Scientist: The target is a bacterial GYD domain-containing protein.

Target sequence: MATFVLTINWTDQGIRAVKDAPKRSAAAKELAKKFGVELKEVYLTSGAHDILVIAEAPLGDHVTKFALAIGSQGNVRTSTSRAWPEAEWTKLISELP

Starting binder: HSRNISRRLARRIARDLRIARGYGTLEIALQIDVAIDAVREGDLEKAIDMVEIAISDIRIAPDGRSPRSRAHRRFLRRIRRRLRRALAA

Folding the sequences together gives this model.
């Protein structure tokens, strides 16, 4: 299992229906299951992005497919990064030559 | 909902949802797939919720007033009504 960070911005279409966001978020969690993606944490954020998600999946392909699916209706645009929790990234650093 | 929807009614609703799925774009079709699974599991509240967000997403899209989108929403609203009746029984 690998950790991913998704940043999500509402499009103009998406923000006009922001009242639907809680229901849309619940729907997205159900869709994530169909892709083998677990949404561990979901935050509303007040900066360059609207939503931040901490997700787990076996491979990045799972998250890419999920992101394409939730973006396909035009309500959001997403960006995905692989992330390492502190225990993992400290180990990663220790293995550098 | 310990008293689940009858198997015959569940099959009919799932069949209608599969027809409605054929109108959908990728995300809409996946939302309907979750609703089909929920009907088969007897979770009518989840099925209604998924149909409701699909209807909303169809409506707010740029082509939401097109004849195809209006027909799609009308069919989904009919299915939602049947689900609501089944939940209330």
């Amino acid at each position: 299992m690998a950790t991913f960070v998704l940043t999500i911005n509402w499009t103009d279409q998406g923000i006009r229906a922001v009242k639907d966001a809680p229901k849309r978020s619940a729907a997205a969690k159900e869709l994530a299951k169909k892709f083998g993606v677990e949404l561990k944490e979901v935050y509303l954020t007040s900066g360059a992005h609207d939503i931040l998600v901490i997700a787990e999946a076996p491979l990045g392909d799972h998250v890419t497919k999920f992101a394409l699916a939730i973006g396909s209706q035009g309500n959001v645009r997403t960006s995905t990064s692989r992330a390492w929790p502190e225990a993992e990234w400290t180990k990663l650093i220790s293995e550098l030559p | 909902h310990s008293r689940n929807i009858s198997r015959r009614l569940a099959r009919r609703i799932a069949r209608d949802l599969r027809i409605a799925r054929g109108y959908g774009t990728l995300e809409i079709a996946l939302q309907i797939d979750v609703a089909i699974d929920a009907v088969r599991e007897g979770d009518l509240e989840k099925a209604i919720d998924m149909v409701e967000i699909a209807i909303s997403d169809i409506r707010i899209a740029p082509d939401g007033r097109s004849p195809r989108s209006r027909a799609h929403r009308r069919f989904l609203r009919r299915i939602r009504r049947r689900l609501r009746r089944a939940l209330a029984a």

All the structures and binding effects we discuss are computed, not measured.

The first candidate is K46E. The binder's K46, on helix 3, rests against target E30 and forms a salt bridge with it. What does reversing the charge do?

Colleague: It is predicted to impair binding, so the starting binder remains the working design. E46 still touches target E30, and the two negative charges probably repel.

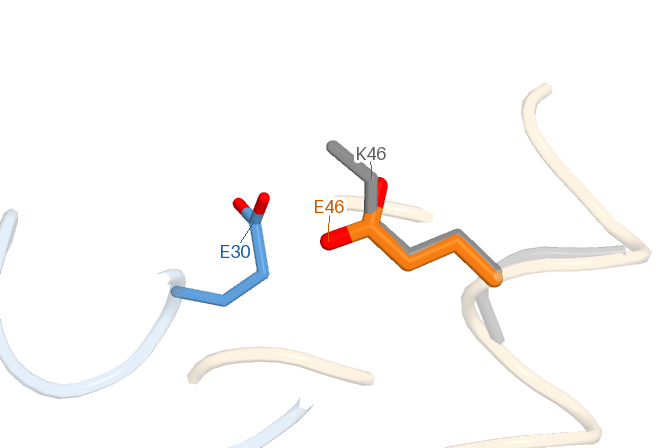
K46E beside target E30, with the old side chain gray, the new one orange and the target blue. These views use one predicted model apiece and draw its polar contacts as dashes; the text counts only contacts that most of the models share.

Scientist: What about A61P? This binder loop alanine only grazes target Q13 and Q73.

Colleague: Predicted affinity decreases. P61 makes no lasting contact, and binder I53, S56 and I60 lose their respective contacts with target R24, D20 and Q13. Proline's constrained backbone may displace the neighboring end of helix 3.

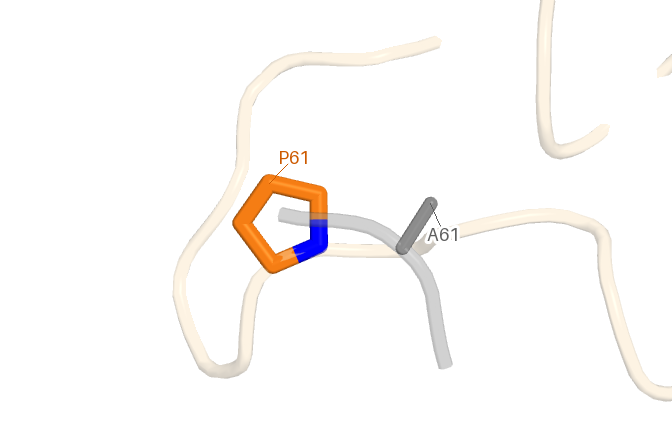
A61P, with the old binder laid onto the new pose and no target residue near enough to draw.

Scientist: Binder I53, on helix 3, lies against target R24. How does I53V fare?

Colleague: It brings a predicted gain and enters the working design. V53 sits against target K23 and A27 instead. Being one carbon smaller may let it settle more comfortably against the target helix.

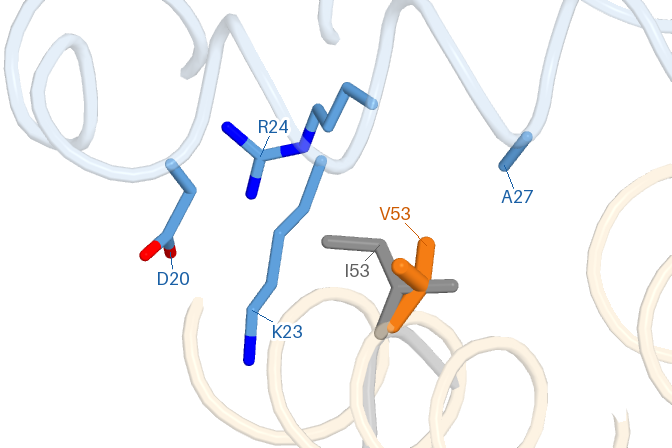
I53V with target D20, K23, R24 and A27.

Scientist: On binder helix 2, L30 meets target L31 and F35. What happens with L30Y?

Colleague: That candidate is inferior by the score, so leucine stays. Y30 keeps both contacts and also reaches target A69, but this hydrophobic patch may accommodate a bulky aromatic ring poorly.

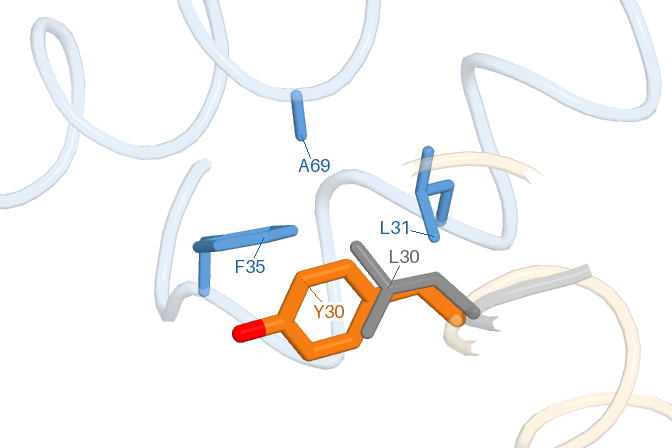
L30Y with target L31, F35 and A69.

Scientist: And M50V? The binder's methionine extends from helix 3 to target A27.

Colleague: The result is a predicted loss. V50 has no consistent partner, although binder V34 picks up target L31 and binder V53 picks up target R24. Valine is probably too short to fill the space over the small alanine.

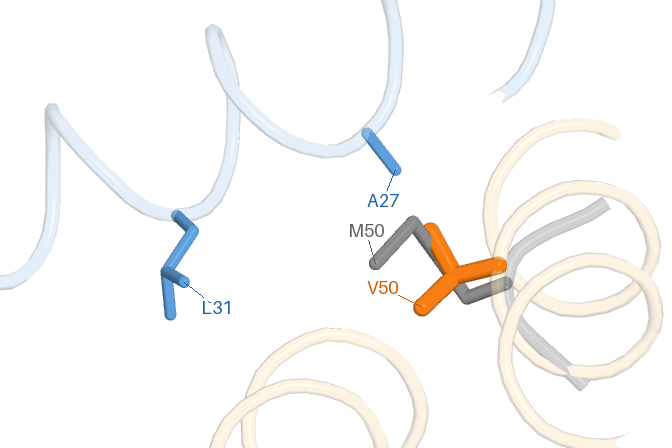
M50V with target A27 and L31.

Scientist: Binder D49, also on helix 3, has no regular contact with the target. Does D49N matter?

Colleague: It is predicted to improve binding, and joins I53V in the working design. N49 leans on target K23 and hydrogen-bonds to its backbone. Target R24 gains packing from binder V53 and a hydrogen bond from binder S56, while binder E27 and D57 lose backbone hydrogen bonds with target S72 and Q73. A neutral side chain may be easier to bring against this surface than a carboxylate, which holds water tightly.

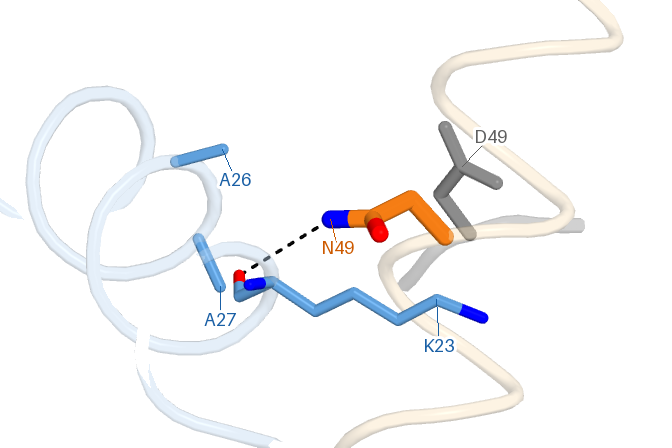
D49N with target K23, A26 and A27.

Scientist: Next is E27Q, on binder helix 2, where the glutamate touches target A69, I70 and Q73.

Colleague: Predicted affinity is about the same, so the change is not kept. Q27 touches target I70 and Q73 but not A69. Simply removing the charge seems to offer little here.

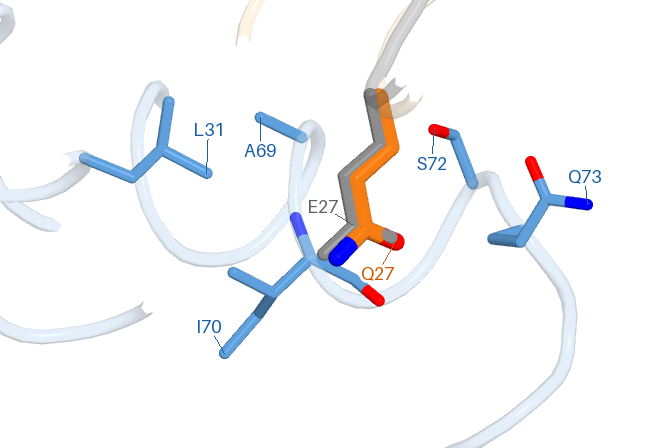
E27Q with target L31, A69, I70, S72 and Q73.

Scientist: What does M50F do, putting a ring where the binder's methionine meets target A27?

Colleague: Predicted affinity decreases sharply. F50 contacts target A27 and E30. Binder L26 gains contact with target A69, and binder D57 recovers its backbone hydrogen bond with target Q73, but binder N49 loses its bond to target K23. The rigid ring may wedge the helices into a poorer alignment.

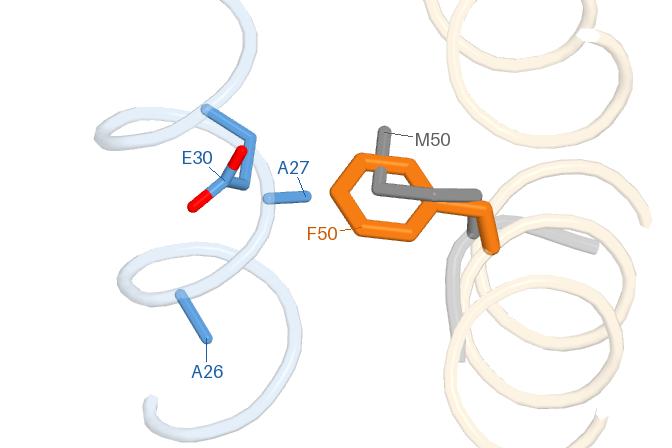
M50F with target A26, A27 and E30.

Scientist: Binder R59, on helix 3, only brushes target D20. How about R59V?

Colleague: Predicted binding is essentially unchanged, and arginine stays. V59 finds no stable partner, which suggests this position contributes little.

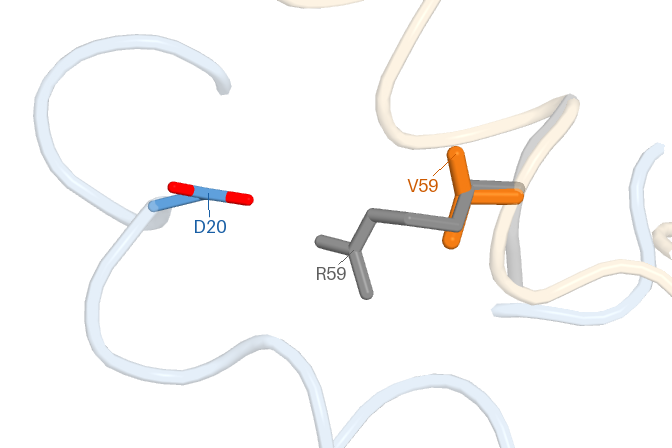
R59V with target D20.

Scientist: Nearby, binder S56 hydrogen-bonds to target D20 and R24. What follows from S56D?

Colleague: A large predicted loss. D56 puts a negative charge beside target D20. Binder N49 loses its hydrogen bond to target K23, and binder V53 and I60 come away from target R24 and A17. Repulsion probably disturbs the seating of much of helix 3.

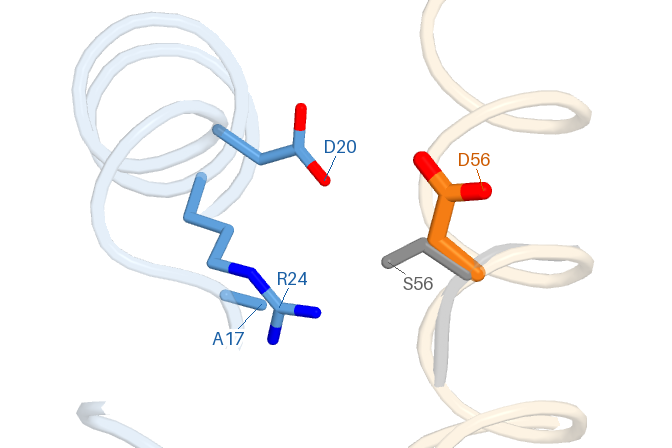
S56D with target A17, D20 and R24.

Scientist: Binder V53 now touches target K23, R24 and A27. With D49N in place, what does V53I do?

Colleague: Restoring isoleucine is predicted to impair binding. I53 keeps target K23 and R24 but not A27, and the hydrogen bonds from binder N49 to target K23 and from binder S56 to target R24 disappear. Both comparisons suggest the smaller valine fits better.

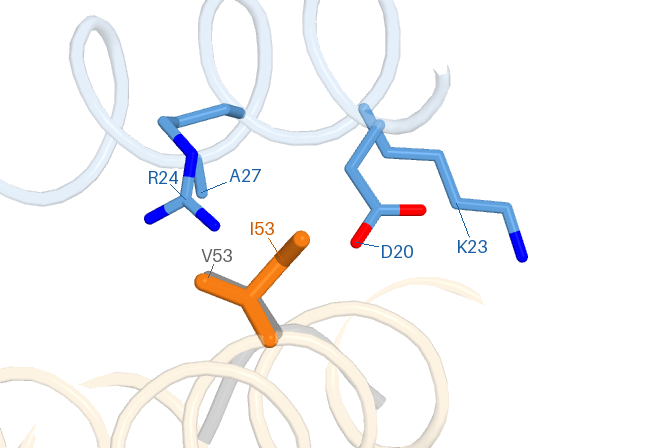
V53I with target D20, K23, R24 and A27.

Scientist: Then M50Y, again replacing the binder methionine that lies over target A27?

Colleague: It is far inferior by the score. The prediction gives no reliable binding arrangement, so there are no new contacts to interpret. By analogy with phenylalanine, the ring may be too bulky.

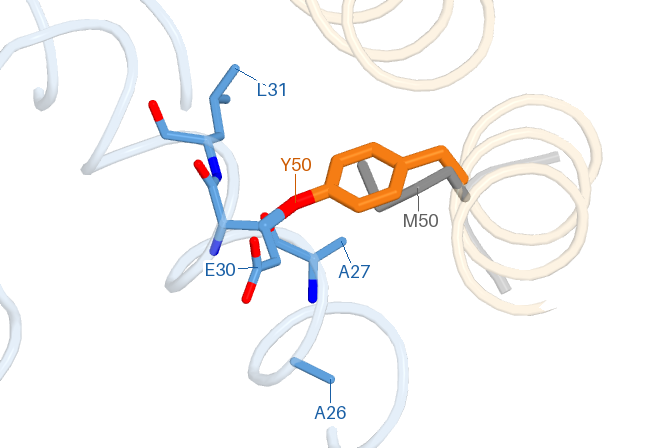
M50Y with target A26, A27, E30 and L31.

Scientist: Binder N49 touches target K23 and hydrogen-bonds to its backbone. What is the effect of N49I?

Colleague: There is no clear predicted gain or loss, so asparagine remains. I49 only skims target K23, A26 and A27. Since the hydrogen bond appears dispensable, D49N may have helped mainly by removing the charge.

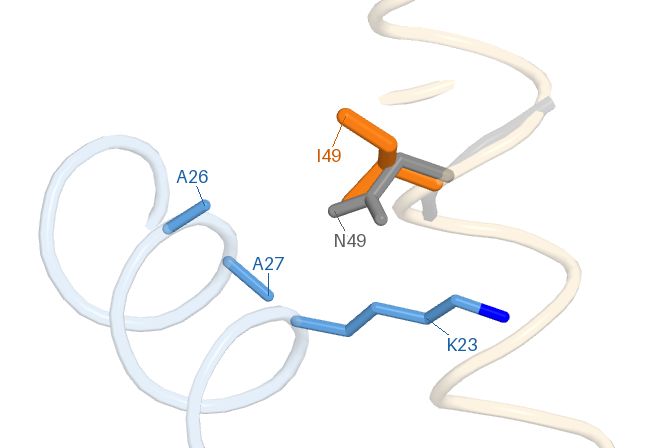
N49I with target K23, A26 and A27.

Scientist: How does E27L compare? The binder's glutamate still lies against target A69, I70 and Q73.

Colleague: Predicted affinity increases, and the working design becomes E27L+D49N+I53V. L27 contacts target I70 and Q73, just as glutamine did without benefit. The likely difference is that a nonpolar side chain better suits the hydrophobic surface of target I70.

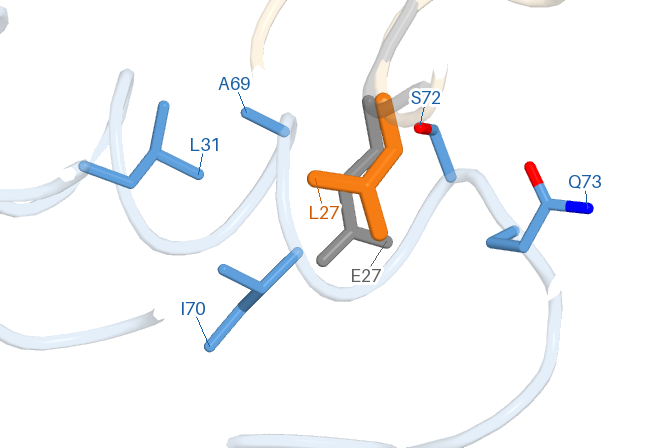
E27L with target L31, A69, I70, S72 and Q73.

Scientist: What about M50L, at the binder's contact with target A27?

Colleague: It is level with the working design by the score, and methionine is retained. L50 preserves the contact with target A27. The site seems to accept an aliphatic chain with more reach than valine.

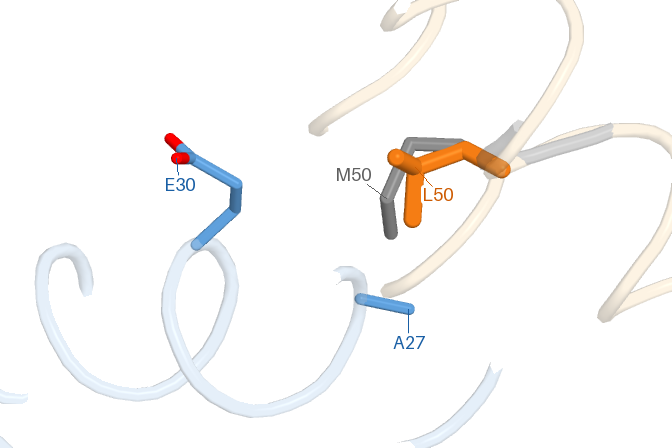
M50L with target A27 and E30.

Scientist: Binder K46 touches and salt-bridges target E30, while also sitting near the positive target K33. What does K46G do?

Colleague: Predicted affinity hardly moves, so lysine stays. G46 makes no persistent contact. The lysine's attraction to target E30 may be offset by repulsion from target K33, and K46E probably suffered more from its added negative charge than from the missing bridge.

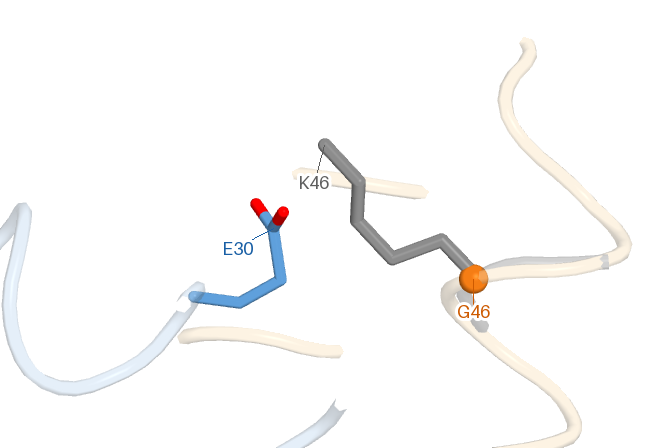
K46G with target E30.

Scientist: Binder L30 currently rests on target F35. How does L30W fare?

Colleague: It is predicted to impair binding severely. W30 touches target F35 and A69, while binder T25 loses its hydrogen bond to target Q73. As with tyrosine, bulk is the likely problem, here perhaps shifting helix 2 and the loop before it.

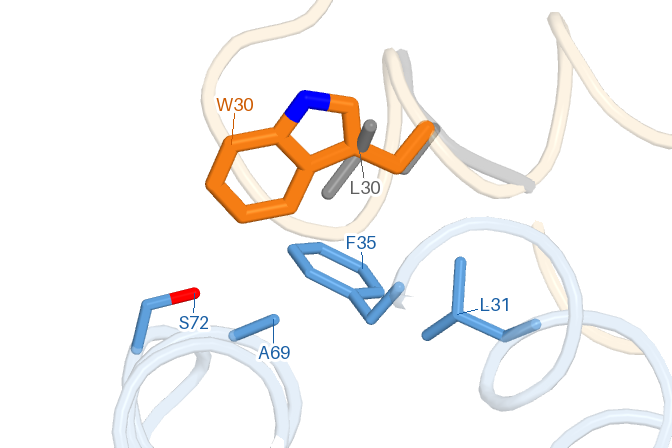
L30W with target L31, F35, A69 and S72.

Scientist: Binder D57, on helix 3, salt-bridges target R24, touches target Q73 and hydrogen-bonds to target N75. What happens with D57L?

Colleague: The predicted loss is large. L57 lies against target Q73 and makes a backbone hydrogen bond with it, but the links to target R24 and N75 vanish. Binder T25, L27 and I28 also lose their contacts with target Q73. The aspartate probably anchors a polar network that positions both helices.

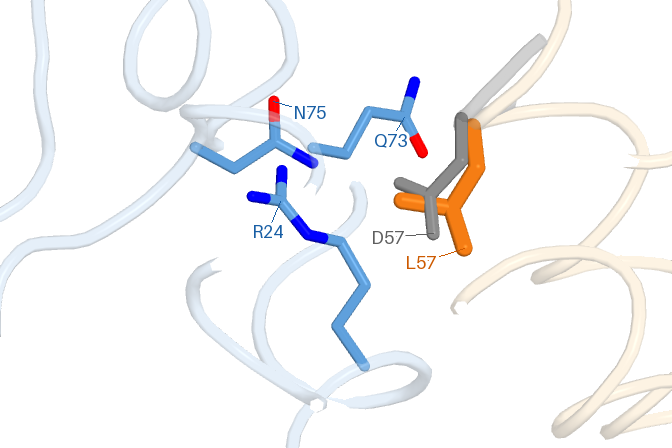
D57L with target R24, Q73 and N75.

Scientist: Which design is best overall?

Colleague: E27L+D49N+I53V, which is far superior to the start by the score and has a confidently predicted interface.

Final binder: HSRNISRRLARRIARDLRIARGYGTLLIALQIDVAIDAVREGDLEKAINMVEVAISDIRIAPDGRSPRSRAHRRFLRRIRRRLRRALAA

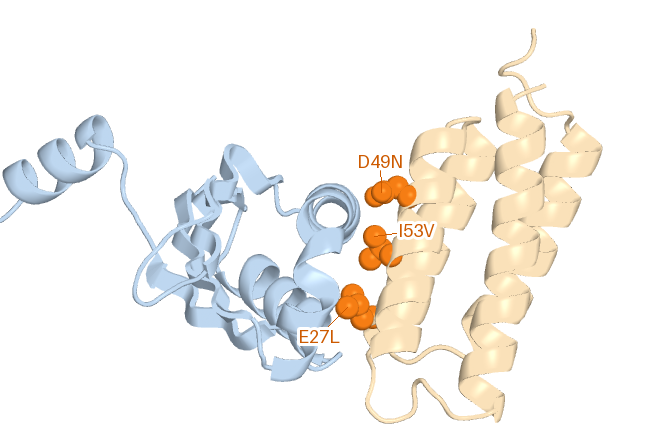
The whole final complex, with the target pale blue, the binder pale orange and the side chains that differ from the start as orange spheres.

Scientist: So what does this target want from a binder?

Colleague: The predictions favor modestly sized aliphatic side chains next to a well-matched polar network. On binder helix 2, that means leucine at 27 against target I70 and Q73, and leucine at 30 against target F35. On helix 3, they favor methionine or leucine at 50 over target A27, a compact valine at 53 and an uncharged residue at 49. The polar side relies on binder S56, facing target D20 and R24, and binder D57, facing target R24 and N75.

Binder K46 and R59 appear replaceable, although both form salt bridges in the final model. Binder T25, I28, V34, D37, E52 and I60 also make contacts, but no candidate tests their importance.

The predictions argue against aromatic rings at binder positions 30 and 50, valine at 50, proline at 61, and trading the aspartate at 57 for leucine. They also disfavor acidic residues at 46 and 56, where the target already presents the negative charges of E30 and D20.